# Fitting a Two-Helix Minibinder to an EthD Domain

How can a small protein cover an oily patch that is ringed with charge? This site on an EthD domain-containing protein from Dothideomycetes posed that problem, with methionine, leucine, valine and proline lying among acidic side chains, a glutamine and a lysine. All structures and outcomes here came from computation, not from experiment.

Target sequence: MAPQKEVVLKLSSMRYLKPGVSEEEFHEYASKHHAPKAALIQARHGALNVTQYHTPTACRQLLQEKLPWAVRPGWKIDDHDITISVWVRSTDDMLKIVMDPDFQALVAEDEMTTDGSKGTISAGWEEMYVEDGKIVNVEEGKSTEMSLATSWAFRIRLAL

Starting binder: SAEVRRNKRAAAATLLNLQEKRKELREAGEEYGKGSPEYKKAKRAYDRAMAEMQRTFERYLASR

In silico complex, binder last:
Amino acid sequence: MAPQKEVVLKLSSMRYLKPGVSEEEFHEYASKHHAPKAALIQARHGALNVTQYHTPTACRQLLQEKLPWAVRPGWKIDDHDITISVWVRSTDDMLKIVMDPDFQALVAEDEMTTDGSKGTISAGWEEMYVEDGKIVNVEEGKSTEMSLATSWAFRIRLAL
Amino acid sequence: SAEVRRNKRAAAATLLNLQEKRKELREAGEEYGKGSPEYKKAKRAYDRAMAEMQRTFERYLASR
Repeated sequence: MAPQKEVVLKLSSMRYLKPGVSEEEFHEYASKHHAPKAALIQARHGALNVTQYHTPTACRQLLQEKLPWAVRPGWKIDDHDITISVWVRSTDDMLKIVMDPDFQALVAEDEMTTDGSKGTISAGWEEMYVEDGKIVNVEEGKSTEMSLATSWAFRIRLAL
Repeated sequence: SAEVRRNKRAAAATLLNLQEKRKELREAGEEYGKGSPEYKKAKRAYDRAMAEMQRTFERYLASR
């Protein structure tokens, strides 16, 4: 049987380092201390993917110095220090992750390096079209992705 | 079922309360210091909220 392609929920939180903490300390904590602990909990509750997107000052300077044409007129360079993204099949799985007491303890620990009063969150889905240098989900010049709004809304109703 | 949905909502409500108590604990530490009576009171409220969230979460998981 061919694998069933599913629309999954992606949640992204965009966060800032805590004032007084160096970028080196913040990113070291996120990568070497937070991620291993969080990954065990997130995977246990069915997270499909979890990523950290590190955007420190040096990378923002790279945009200005080597890629100035990527910042089109009227565009702003994002100032978040990190984006953490989690893919789950349902809001129930996300609830289980967040309510795990080990995860809440980690959230409290994170406030030593992460500004607990700042950040944004987004929710959506992700479509992949190039993977490891290869075109995926495109046939005869057209996207093969399903109508994601309809499919996603239907799955949310069933999860209630 | 209606029972599962009710338990899920109760679990989510206790999570929201826990998040509020963490904010209050952070604010107490910033304003009064972590050794202060205000911080210790906020810490007890936070610990109670954590225990309540754990209880409602376990009930939700059991009802599924």

Each step mutated the working design, meaning the best binder so far. The binder had 64 residues, so every higher number belongs to the target.

## The charged rim and the Met99 patch

The first variant, with methionine in place of Arg5, leucine in place of Ala11 and glutamine in place of Arg26, showed reduced predicted binding. On the binder's first helix, Arg5 had made no lasting contact, Ala11 had rested on Met99, and Arg26 had formed a salt bridge with Glu111. The variant could not be placed reliably, so crowding and lost charge were only candidate explanations.

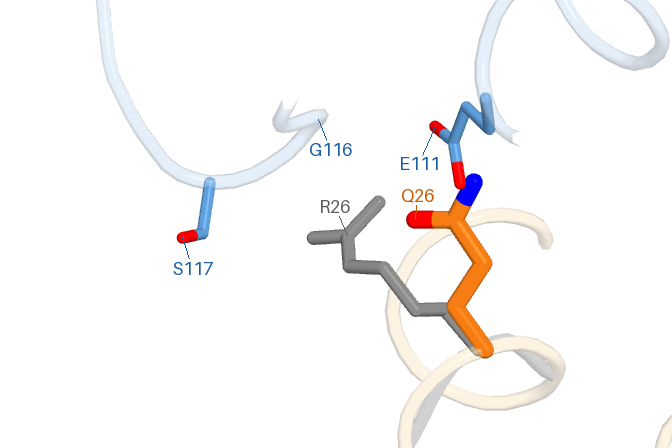
Glutamine (orange) in place of Arg26 (gray), overlaid on the earlier design's pose, with target Glu111, Gly116 and Ser117 in blue. Only one of the repeated predictions is pictured each time, with dashes for its possible hydrogen bonds; the text counts only contacts that most of the models share.

For methionine in place of Lys8 and aspartate in place of Phe57, the binding prediction was a loss. Lys8 had paired with Asp92, while Phe57, on the second helix, had covered Lys96, Met99 and Asp100. No dependable pose emerged, but removing a salt bridge and bringing an acid near Asp100 could each have hurt.

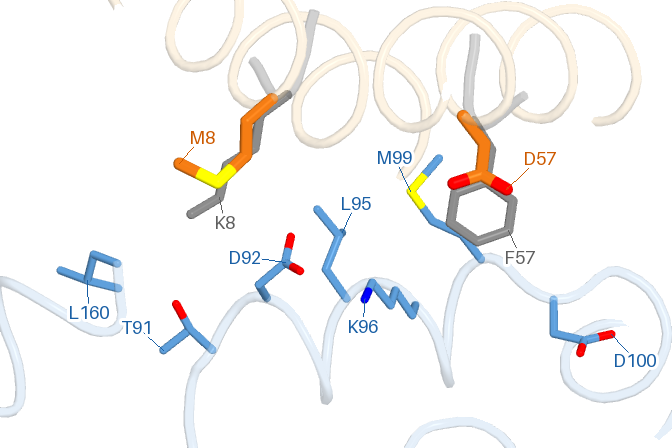
Methionine in place of Lys8 and aspartate in place of Phe57, with target residues including Asp92, Lys96, Met99 and Asp100.

In modelled binding, the variant with isoleucine in place of Ala12 and arginine in place of Gln54 was improved, and it became the working design. Ile12 reached Leu95, where alanine had lacked a steady partner, and Arg54 lay against Pro101 as glutamine had. The added hydrophobic contact was a plausible cause, though neither mutation was tested alone.

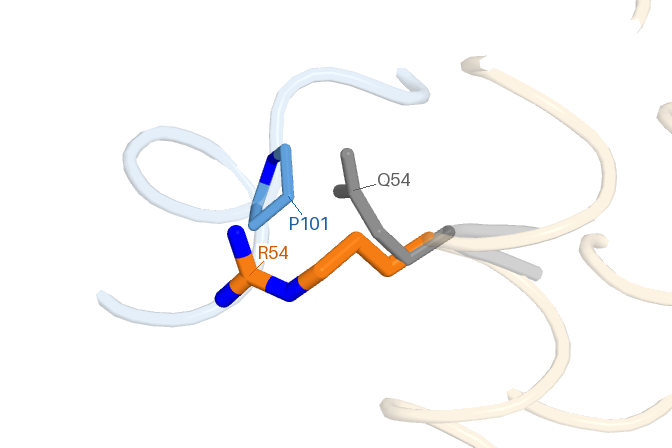
Arginine in place of Gln54, beside target Pro101.

The next step examined glutamine in place of Phe57, which diminished predicted binding. Glutamine still touched Met99 and Pro101 but gave up Lys96, and the binder's Arg22 lost its hydrogen bond to the Gln104 backbone. A polar amide probably covered this patch less well than a broad aromatic ring.

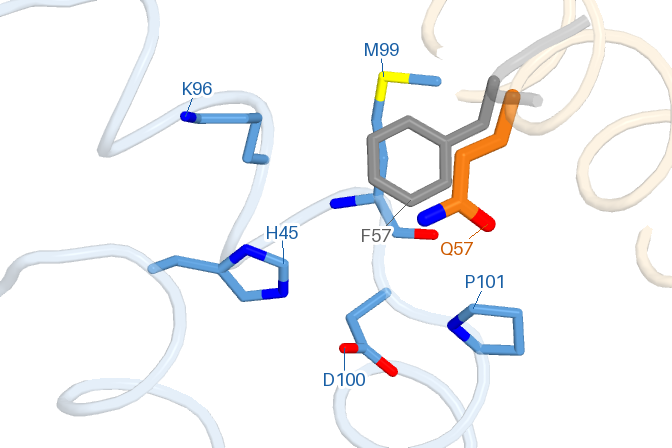
Glutamine in place of Phe57, with target His45, Lys96, Met99, Asp100 and Pro101.

## Around Gln104 and Pro101

With serine in place of Thr14 and lysine in place of Arg22, the complex was predicted to be far less stable. Thr14 had only grazed Met99, whereas Arg22 had hydrogen-bonded to Gln104 and lain along Val107 and Glu111. Lysine keeps the charge but lacks arginine's fan of hydrogen-bond donors. That may have mattered, although a double mutant with an uncertain pose could not settle it.

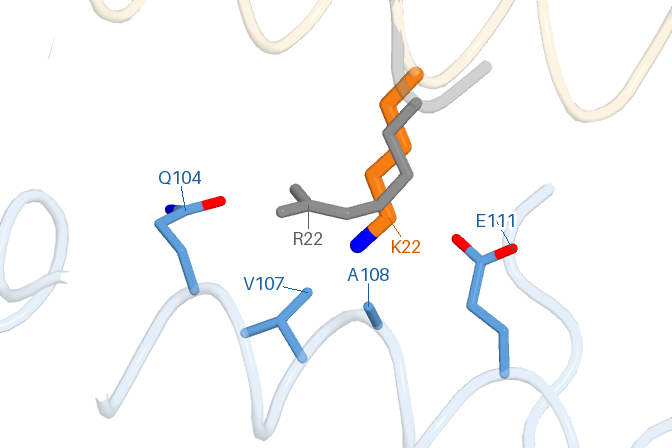
Lysine in place of Arg22, with target Gln104, Val107, Ala108 and Glu111.

With glutamine in place of Arg22 and histidine in place of Met53, computed affinity hardly moved, and the working design stood. Gln22 hydrogen-bonded to Glu111 instead of Gln104. Where Met53 had leaned on Met99 and Gln104, His53 bonded to the Met99 backbone and touched Pro101. Elsewhere, Tyr60 lost its bond to Asp92, so gains and losses may have cancelled.

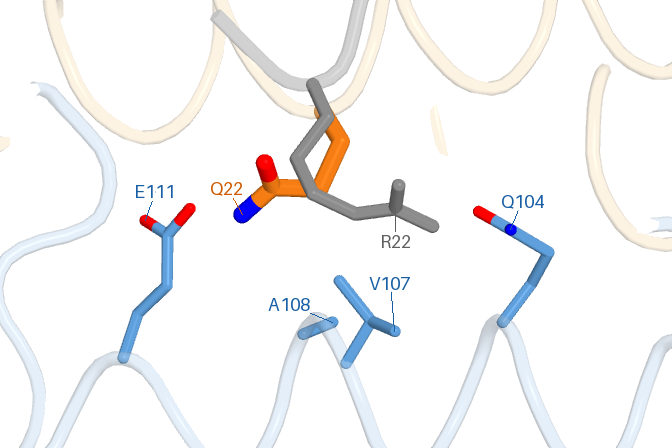
Glutamine in place of Arg22, with target Gln104, Val107, Ala108 and Glu111.

The variant with only histidine in place of Met53 showed improved predicted binding and was carried forward. His53 again made the backbone hydrogen bond, which a methionine side chain cannot donate. Arg22 traded its Gln104 backbone bond for a salt bridge with Glu111. The comparison suggested that Gln22 had masked histidine's benefit in the previous step.

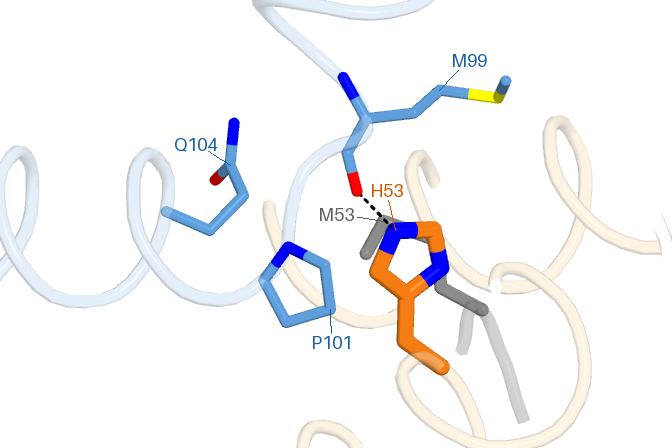
Histidine in place of Met53, with target Met99, Pro101 and Gln104.

For isoleucine in place of Tyr46, leucine in place of Met50 and tyrosine in place of Phe57, the predicted result was a large loss. Tyr46 had only skimmed the target, but Met50 had fitted against Pro101, Gln104 and Ala105, and Phe57 against Met99, Asp100 and Pro101. Leucine's branching or tyrosine's hydroxyl might have spoiled that fit, but there was no trustworthy pose to inspect.

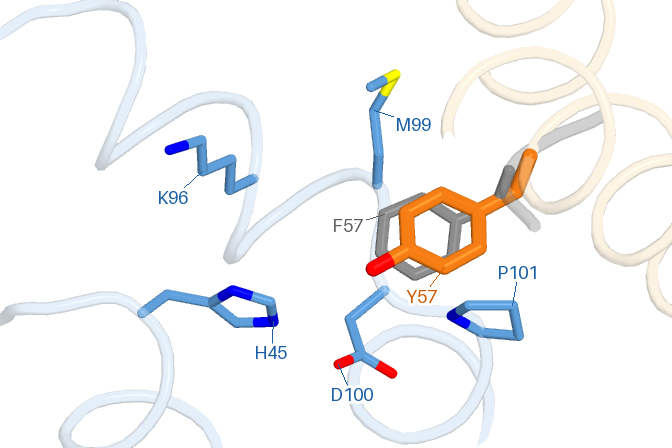
Tyrosine in place of Phe57, with target His45, Lys96, Met99, Asp100 and Pro101.

## The loops and the ends of the interface

With phenylalanine in place of Lys34, modelled binding was essentially unchanged, and the mutation was not kept. Neither side chain made steady contact with the target from this loop, which probably explained why such different chemistry mattered so little.

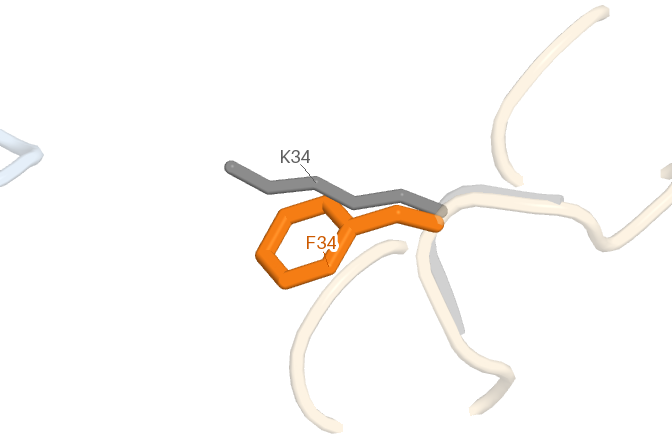
Phenylalanine in place of Lys34, with no target residue near enough to draw.

Next came lysine in place of Arg26 and aspartate in place of Tyr60, which together diminished predicted binding. Arg26 had held Glu111 by a salt bridge and the Gly116 backbone by a hydrogen bond, while Tyr60 had rested on Met99. Both shorter replacements scarcely reached those partners, and a new salt bridge from Arg64 to Asp92 apparently did not compensate.

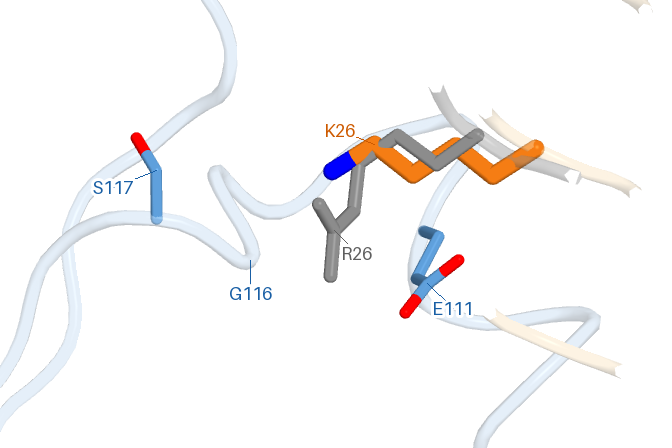
Lysine in place of Arg26, with target Glu111, Gly116 and Ser117.

With glutamate in place of Arg64, the modelled complex was more stable, and the mutation joined the working design. Arginine at the binder's C-terminus had put a positive charge beside Lys96. Glutamate formed a salt bridge there, most likely turning repulsion into attraction.

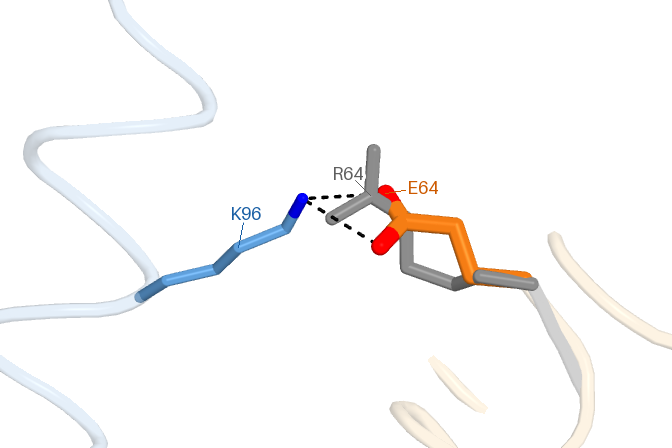
Glutamate in place of Arg64, beside target Lys96.

## Along the helical face

With methionine in place of Lys8, glycine in place of Ile12 and methionine in place of Leu18, predicted affinity fell sharply. Met18 preserved the contact with Gln104, but the Asp92 salt bridge vanished, and positions 8 and 12 both lost Leu95. Those losses could explain the drop, as could glycine's tendency to loosen helices.

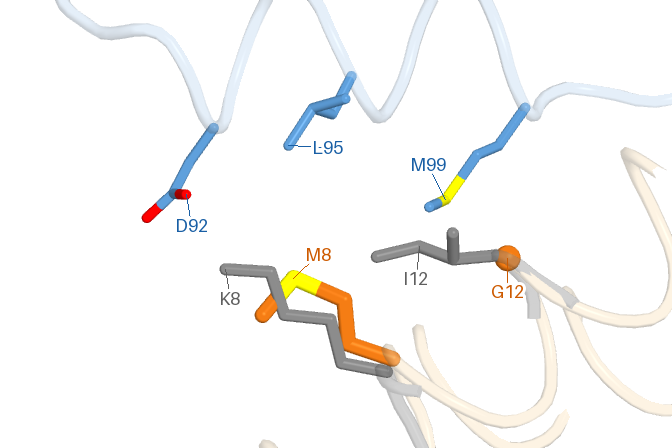
Methionine in place of Lys8 and glycine in place of Ile12, with target Asp92, Leu95 and Met99.

The variant with serine in place of Leu18 showed greatly reduced predicted binding. Leucine had pressed against Gln104, while serine found no steady partner. The binder's Leu15, Arg22 and Met50 also lost touch with Val98, Val107 and Ala105, respectively, suggesting that leucine's nonpolar bulk braced the surrounding interface.

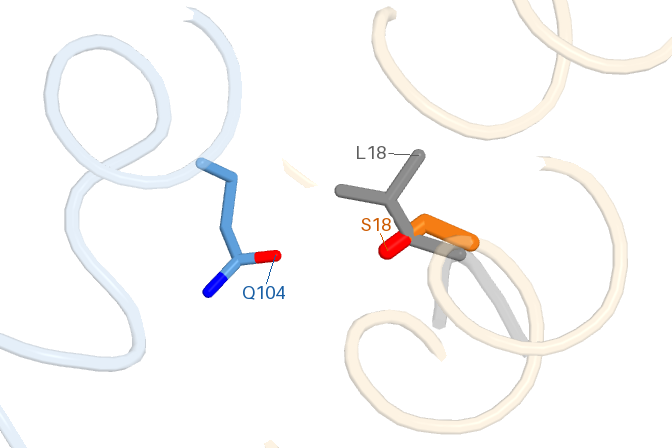
Serine in place of Leu18, with target Gln104.

For tyrosine in place of Ala11 and phenylalanine in place of Met50, the binding prediction was a large loss. Small Ala11 had sat against Met99, and flexible Met50 against Pro101, Gln104 and Ala105. Rigid rings may have overfilled either space, although the variant had no convincing pose to confirm this.

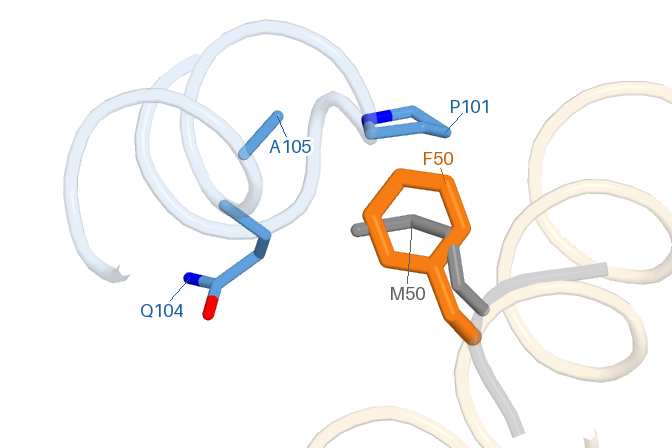
Phenylalanine in place of Met50, with target Pro101, Gln104 and Ala105.

Another step examined isoleucine in place of Ala11, and predicted binding was diminished. Isoleucine still met Met99, and His53 even gained Pro101, so the contacts did not explain the result.

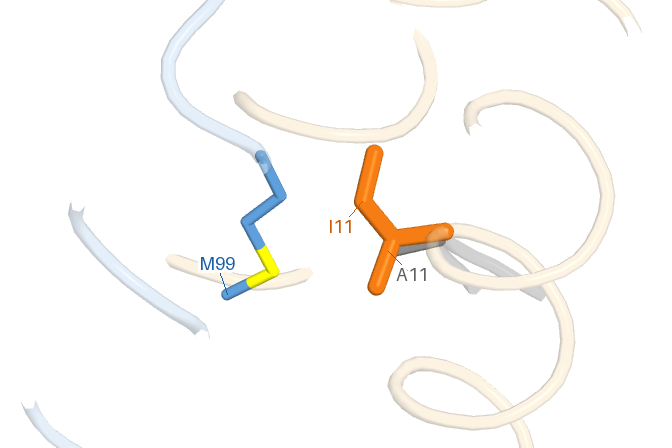
Isoleucine in place of Ala11, beside target Met99.

With tyrosine in place of Arg22 and asparagine in place of Arg26, the modelled complex was far less stable. Both arginines had formed salt bridges with Glu111, and both replacements hydrogen-bonded to it instead. Position 22 also lost its bond to Gln104. Since neutral Gln22 had also seemed costly, Glu111 probably preferred charged partners.

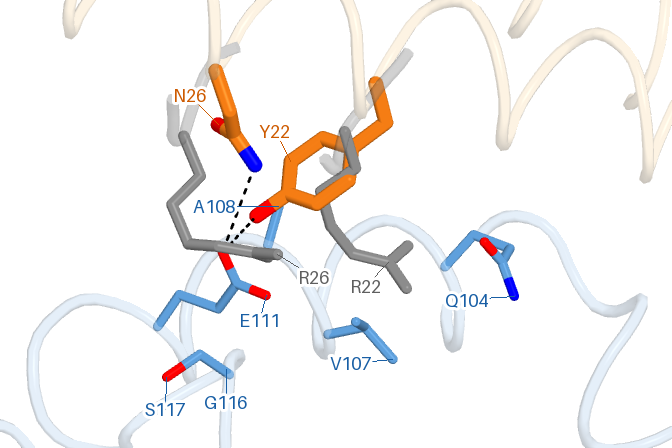
Tyrosine in place of Arg22 and asparagine in place of Arg26, with target residues including Gln104, Glu111 and Gly116.

With leucine in place of Ile12, phenylalanine in place of Leu15 and methionine in place of Leu61, modelled binding was improved, and all three were kept. Position 12 shifted from Leu95 to Met99, Phe15 retained Val98, Met99 and Gln104, and Met61 stayed on Lys96. The binder's Gln19 gained a hydrogen bond to Gln104. The ring may have covered the patch more fully, but the credit belonged to the set.

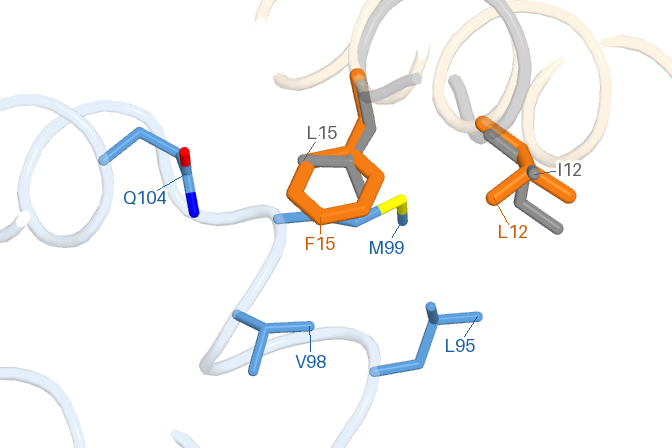
Phenylalanine in place of Leu15 and leucine in place of Ile12, with target Leu95, Val98, Met99 and Gln104.

## The whole interface

That variant was the best overall, with a confidently modelled interface and far better predicted binding than the start. It carried the new residues Leu12, Phe15, His53, Arg54, Met61 and Glu64.

Final binder: SAEVRRNKRAALATFLNLQEKRKELREAGEEYGKGSPEYKKAKRAYDRAMAEHRRTFERYMASE

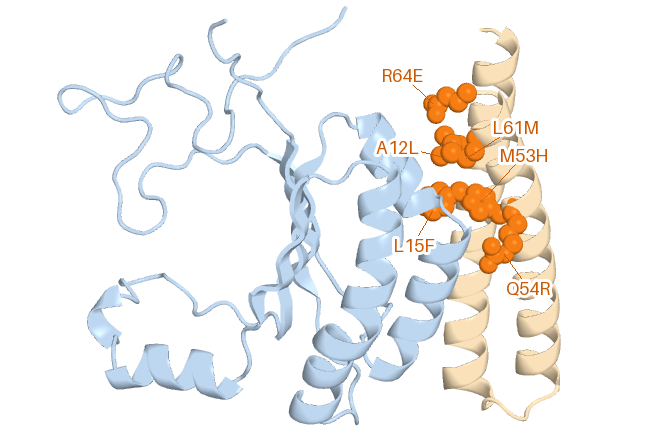
The final complex, with the target pale blue, the binder pale orange and side chains that differ from the start as orange spheres.

The predictions favored nonpolar cover from Val98 to Ala105, centered on Met99. Single mutations supported a small alanine at binder position 11, a bulky leucine at 18 and phenylalanine at 57. Leu12, Phe15, Met50 and Tyr60 completed the cover, though they were tested only in combinations. Histidine was favored at 53, where it could hydrogen-bond to the Met99 backbone.

Around the rim, the preferred design matched charges: Lys8 with Asp92, Arg22 and Arg26 with Glu111, Arg54 with Asp102, and Glu64 with Lys96. The predictions disfavored variants that enlarged position 11, made 18 or 57 more polar, replaced the arginines at 22 and 26, or left a positive charge at 64.